# Reading a Small, Mixed Surface: A Nanobody Against a Bacterial DUF1659 Protein

The site considered here offers a binder two kinds of chemistry side by side. One part is apolar and low in relief, built from small or greasy target residues: V17, L20, G24, A25 and P26. The other is polar: S59, H61 and K62, with exposed backbone groups that can form hydrogen bonds. A binder has to cover the first without leaving the second unsatisfied.

The target is a DUF1659 domain-containing protein from bacteria, and the binder is a nanobody. Nothing here was measured in a binding experiment: the structures and the effects of every replacement are computed.

Target sequence: MAVSKTPVTSSIRLSLVTGLDTQGAPILKQTNLSNVKSNALDQDLFDVANALVGLQEYSVHKIQRLDTAELIEMV

Starting nanobody: QVQLQESGGGLVQPGGSLRLSCAASGSILSLSLIGWYRQPPGKQREWVATILSNGKLLYADSVKGRFAISRDNAKNTVYLQMNDLKPEDTAVYYCNAWYEDDKSWGQGTQVTVSS

Co-folded model of the target and the binder:
Amino acid sequence: MAVSKTPVTSSIRLSLVTGLDTQGAPILKQTNLSNVKSNALDQDLFDVANALVGLQEYSVHKIQRLDTAELIEMV
Amino acid sequence: QVQLQESGGGLVQPGGSLRLSCAASGSILSLSLIGWYRQPPGKQREWVATILSNGKLLYADSVKGRFAISRDNAKNTVYLQMNDLKPEDTAVYYCNAWYEDDKSWGQGTQVTVSS
């Protein structure tokens, strides 16, 4: 019995700093770019994310790639 | 995994200066904010200063004009230059990047301002 992993969707998540709370911790706003090709290269996604960061005023805290996949039992 | 280590504390006279270091193990410093915090004796930890990933600097009112935060990406280190130190600046100083979801704090570095 074997299980295969089939990619479904990918997205880029930007965590942007909109301010600090009273304890100095970042207040984050998350912005996603959905429906990214699952086989897109990490470097290409990073370059796109940085370009988006450069077009807006908030500083970036994190750049994340989110991948969703289906697990299917193989016969 | 990013780990932060504070150093540079010590005993200093009022009006003196001291530079604290926050050294990061890992390559994430340029994408993360770094904040300095302090815990005075018998009090709650309080925010001191922050450098954002875009280079913006933020300071608590109590330290504006006396403290300066800076970053050296080549050394993967953030500094807190503390000038015109006062007895009320006495505290254990911590740095934190808020990168991980946990909110753990390191051991810190003791700064004591006393004549």

Residues are numbered sequentially along each chain as shown, not by an antibody scheme.

In the starting pose, binder residues W47 and Y37, both in the framework, lie over the target's L20, Q23 and G24, and Y37 also hydrogen-bonds to the backbone of G24. From CDR2, T50 and L58 cover L20, while L52 and N54 rest against S59. L33 in CDR1 meets P26. Each mutant below is compared with the reference, meaning the best design up to that point.

## CDR3 over A25, P26 and H61

The first mutant is W98M. In the reference, W98 sits in CDR3, where its broad aromatic side chain covers the target's A25 and P26 and its backbone hydrogen-bonds to H61.

The replacement is predicted to be tolerated, with affinity essentially unchanged, and the reference stays as it is. M98 still covers P26 and now also touches H61, though it leaves A25 and loses the backbone bond. Nearby, S32 and E100 pick up hydrogen bonds to H61. Methionine is smaller than tryptophan but still apolar, which probably lets it keep enough of the greasy contact.

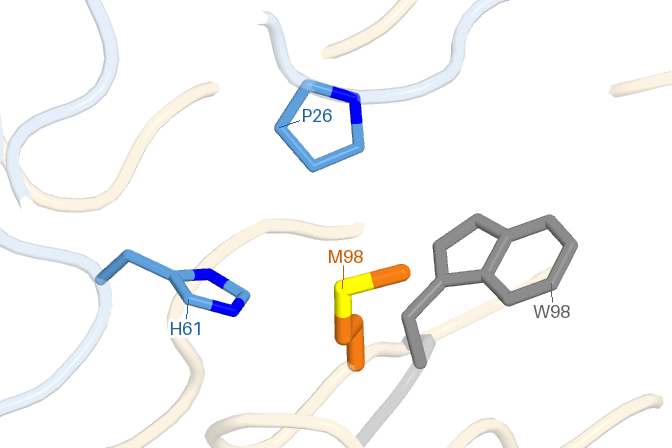
W98M beside target residues P26 and H61, with the old side chain in gray, the new one in orange and the target's residues in blue. Dashes in these pictures mark polar contacts in a single prediction; the text goes by what most predictions agree on, which may be fewer bonds.

## CDR2 against S59

The next mutant is L52V. L52 lies in CDR2 and packs against the target's S59; valine is also apolar, but shorter.

Predicted affinity falls, and the reference is kept. The model gives no trustworthy placement for this mutant, so its contacts cannot be read. A likely reason is that valine reaches less far than leucine.

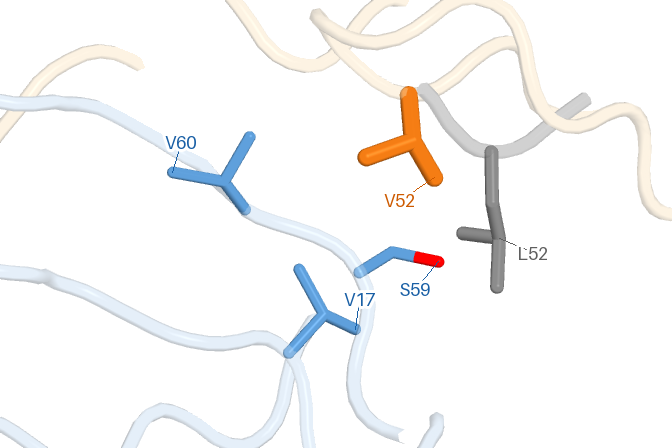
L52V, with target residues V17, S59 and V60.

L52G takes the same position further, removing the side chain that rests on S59 altogether.

This replacement is predicted to be severely damaging, so the reference does not change. Again the pose is too uncertain to interpret. The result fits the idea that an apolar side chain is needed here, since glycine has none to offer.

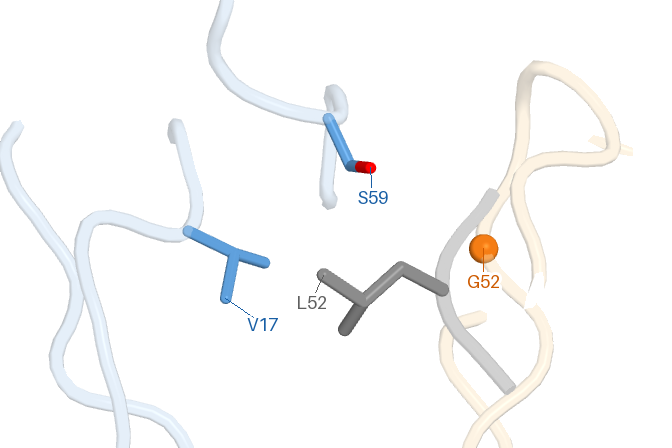
L52G, with target residues V17 and S59.

In N54Y the change moves two positions along CDR2. N54 is a compact polar residue touching S59, and tyrosine puts a large aromatic ring in its place.

The mutant is predicted to bind much more weakly, and the reference stands. No reliable pose shows where the ring goes. Its size is the plainest suspect: a side chain this much larger may not fit where asparagine did.

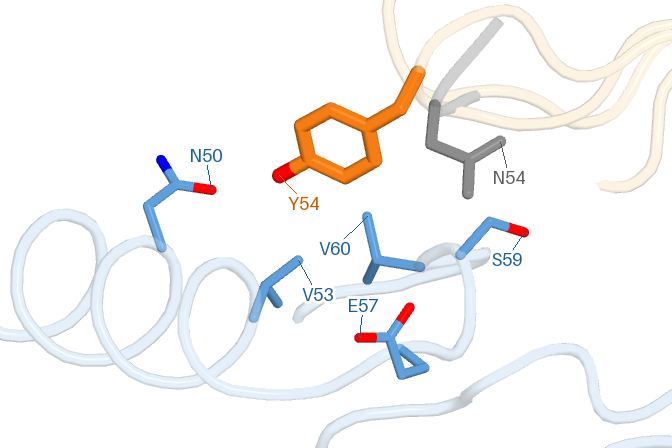
N54Y, with target residues N50, V53, E57, S59 and V60.

L52N returns to the leucine facing S59 and swaps it for a side chain of similar size that is polar.

The modelled interaction gets far weaker, and the reference is retained. This mutant also lacks a dependable pose. Because size changes little, the loss of greasy character is the likelier cause.

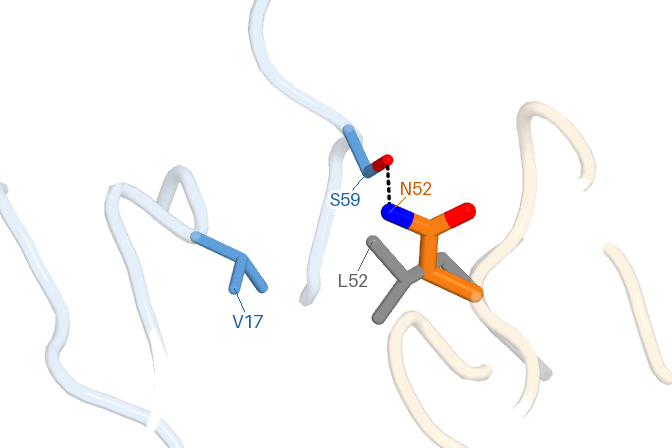
L52N, with target residues V17 and S59.

## CDR3 beside H61 and K62

In A97L, a small CDR3 residue with only a marginal contact to the target's H61 becomes a larger, greasier one.

The replacement is predicted to be damaging, and the reference is unchanged. L97 makes no lasting contact with the target, whereas E100 gains a salt bridge with K62. That gain evidently does not compensate, and the contacts do not show why the mutant is weaker.

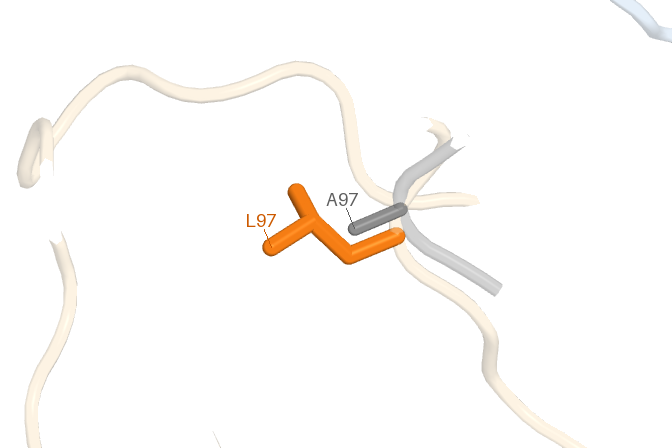
A97L, with no target residue close enough to be drawn.

E100G concerns the acidic residue farther along the same loop. In the reference, E100 has no lasting contact with the target, although the basic K62 is nearby. Glycine removes both the side chain and its negative charge.

The replacement is predicted to be advantageous, and E100G is carried forward as the new reference. The backbone of G100 now hydrogen-bonds to H61, and W98 packs against H61 too. Elsewhere, the side chain of Y37 bonds to the backbone of Q23, and the backbone of N54 bonds to S59. A plausible reading is that, with no side chain in the way, the loop can settle closer to the target.

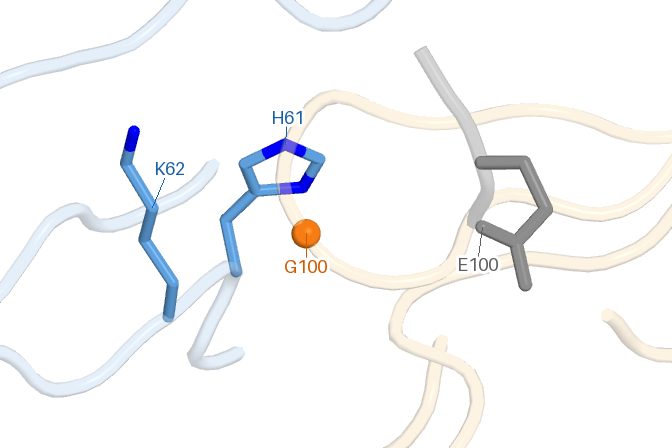
E100G, with target residues H61 and K62.

## CDR2 across V17, L20 and S59

In the new reference, L52 touches V17 as well as S59. L52M keeps an apolar side chain but makes it longer and more flexible.

Predicted affinity falls, so the reference remains. Yet M52 touches more of the target than leucine did, adding G19 and L20 to V17 and S59, and L33 also reaches L20. The contacts therefore do not explain the loss; a longer list of neighbors is no guarantee of a stronger predicted interaction.

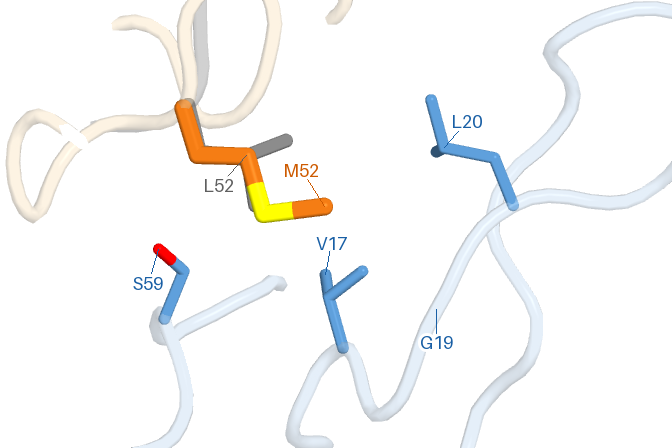
L52M, with target residues V17, G19, L20 and S59.

L52I is a subtler test on the same contacts with V17 and S59: isoleucine has the same atoms as leucine, branched at a different point.

The mutant is predicted to bind much more weakly, and the reference holds. I52 makes only marginal contact with V17 and S59, and the neighboring S53 loses its hydrogen bonds to S59 and to the backbone of V60. With size and greasiness matched, the shape of the side chain is the probable difference.

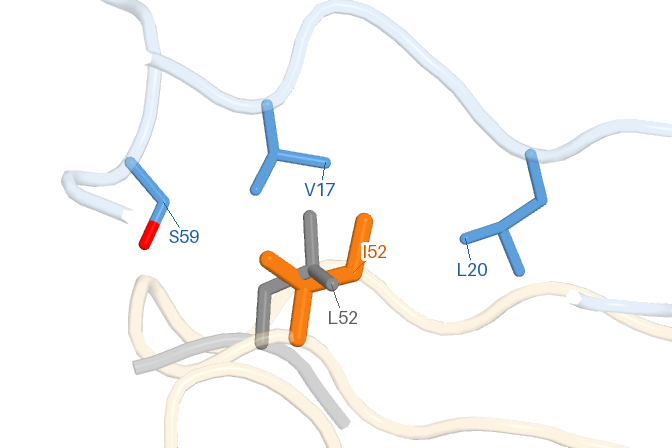
L52I, with target residues V17, L20 and S59.

L58E alters another CDR2 leucine, one that covers the target's L20. Glutamate brings a negative charge to an apolar contact.

Predicted affinity hardly moves: the replacement is tolerated, but it does not displace the reference. E58 still lies against L20, while Y37 loses its bond to the backbone of G24. The carbon chain of glutamate can probably supply some of the apolar contact that leucine gave.

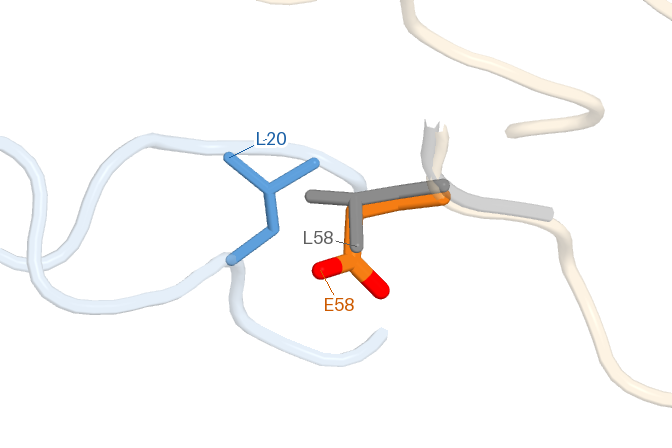
L58E, with target residue L20.

## CDR1, CDR2 and CDR3 around S59 and H61

S32G turns to CDR1. S32 hydrogen-bonds to the target's H61 through its side chain and packs against it; glycine has no side chain to do either.

The replacement is predicted to be damaging, and the reference is kept. G32 only grazes S59 and V60, and Y37 loses its bond to the backbone of Q23. Losing the serine hydroxyl is a reasonable explanation.

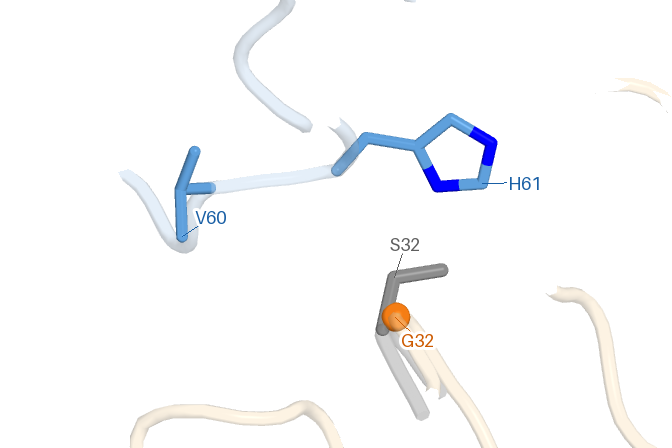
S32G, with target residues V60 and H61.

L52V appears a second time, now in the reference that carries G100, where L52 touches V17 and S59.

The modelled interaction again gets weaker, and the reference stays. This time the pose can be read: V52 has only slight contact with V17 and S59, and the hydrogen bonds from S53 and N54 to this edge of the target disappear. L33 reaches L20 and D101 bonds to H61, but neither restores the predicted affinity. As before, valine is probably too short.

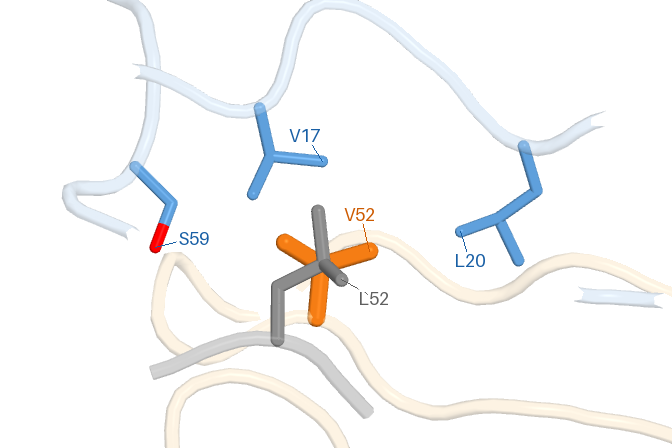
L52V in the later reference, with target residues V17, L20 and S59.

S32Y keeps a hydroxyl at the CDR1 position that bonds to H61 but places it at the end of a large aromatic side chain.

The mutant is predicted to bind more weakly, and the reference is not replaced. Y32 has no lasting contact with the target. G100 keeps a backbone bond to H61, but bonds from Y37, S53 and N54 are lost. The bulk of tyrosine may be what prevents it from taking serine's place.

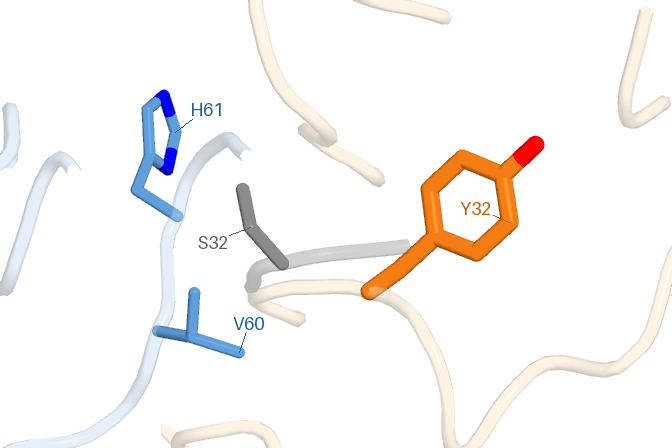
S32Y, with target residues V60 and H61.

G100D puts an acidic side chain back at the CDR3 position where the glycine backbone bonds to H61, near the basic K62.

The replacement is predicted to be severely damaging, and the reference is retained. D100 makes no lasting contact. W98 gains a backbone bond to H61 but no longer packs against it, and L52 leaves V17. Opposite charges nearby are evidently not enough; a side chain at this position probably disturbs the loop's approach.

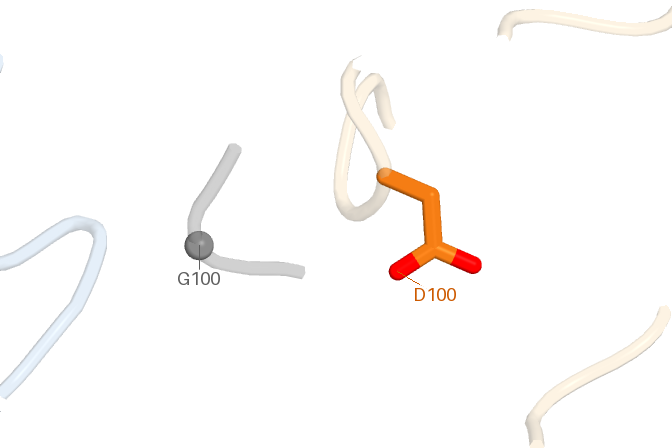
G100D, with no target residue close enough to be drawn.

S53A changes a CDR2 serine that is rich in polar contacts. Its side chain hydrogen-bonds to S59 and to the backbone of V60, and its own backbone bonds to S59 as well. Alanine cannot make the side-chain bonds.

The modelled interaction gets stronger, and S53A joins E100G in the new reference. Only the backbone bond to S59 remains. One possible reason is that the serine hydroxyl must give up water to bind, so its bonds may have been worth little overall.

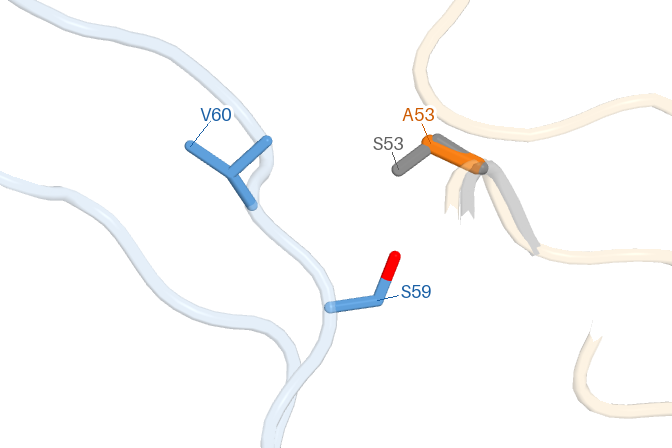
S53A, with target residues S59 and V60.

S32T adds a single methyl group to the CDR1 serine while keeping the hydroxyl that can bond to H61.

Predicted affinity falls, leaving the reference in place. T32 still bonds to H61 and packs against it, and D101 now touches K62. The listed contacts offer no explanation for the loss.

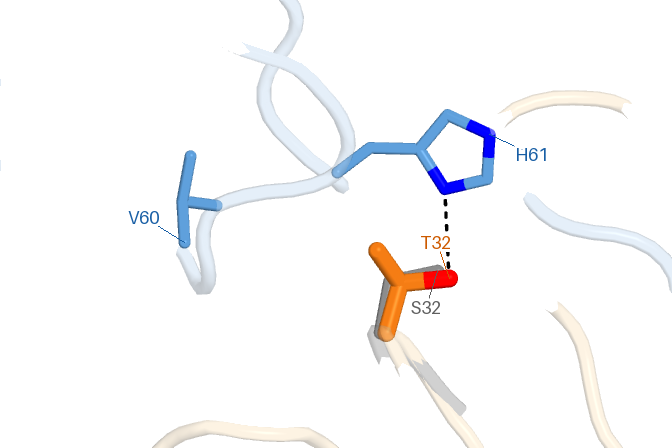
S32T, with target residues V60 and H61.

## The complete interface

The best design overall is the one carrying E100G and S53A, and it is predicted to bind far more tightly than the starting nanobody. Its modelled interface deserves only moderate confidence.

Final nanobody: QVQLQESGGGLVQPGGSLRLSCAASGSILSLSLIGWYRQPPGKQREWVATILANGKLLYADSVKGRFAISRDNAKNTVYLQMNDLKPEDTAVYYCNAWYGDDKSWGQGTQVTVSS

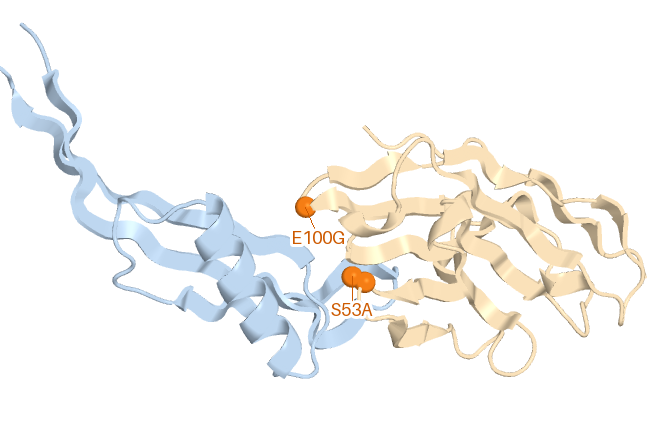
The whole final complex, with the target in pale blue, the binder in pale orange and the side chains that differ from the start shown as orange spheres.

## What this target wants from a binder

The predictions favor an apolar core with a carefully fitted polar rim. At position 52, facing V17 and S59, they favor leucine specifically: glycine, asparagine, valine, isoleucine and methionine all do worse, so greasiness alone is not enough. Position 58, over L20, is more forgiving and accepts glutamate. Position 98, over A25 and P26, accepts methionine in place of tryptophan, although that was tried only before E100G.

Near H61, position 32 favors serine. Glycine, threonine and tyrosine are all predicted to be weaker, so having a hydroxyl is not sufficient. Position 100 favors glycine, whose backbone can bond to H61; the acidic residues tried there do worse, despite K62 nearby. At position 53, alanine is preferred to serine, and the backbone bond to S59 survives the change.

Some advice rests on a single replacement: avoid tyrosine at 54 and leucine at 97. The final model also shows L33 on P26, Y37 and W47 around Q23 and G24, T50 on L20, and D101 in a salt bridge with K62. These are sensible contacts to preserve, but none of those residues was varied, so their importance remains open.

The broader lesson is to judge fit rather than count interactions. Here, extra contacts can accompany a weaker prediction, and losing hydrogen bonds can accompany a stronger one.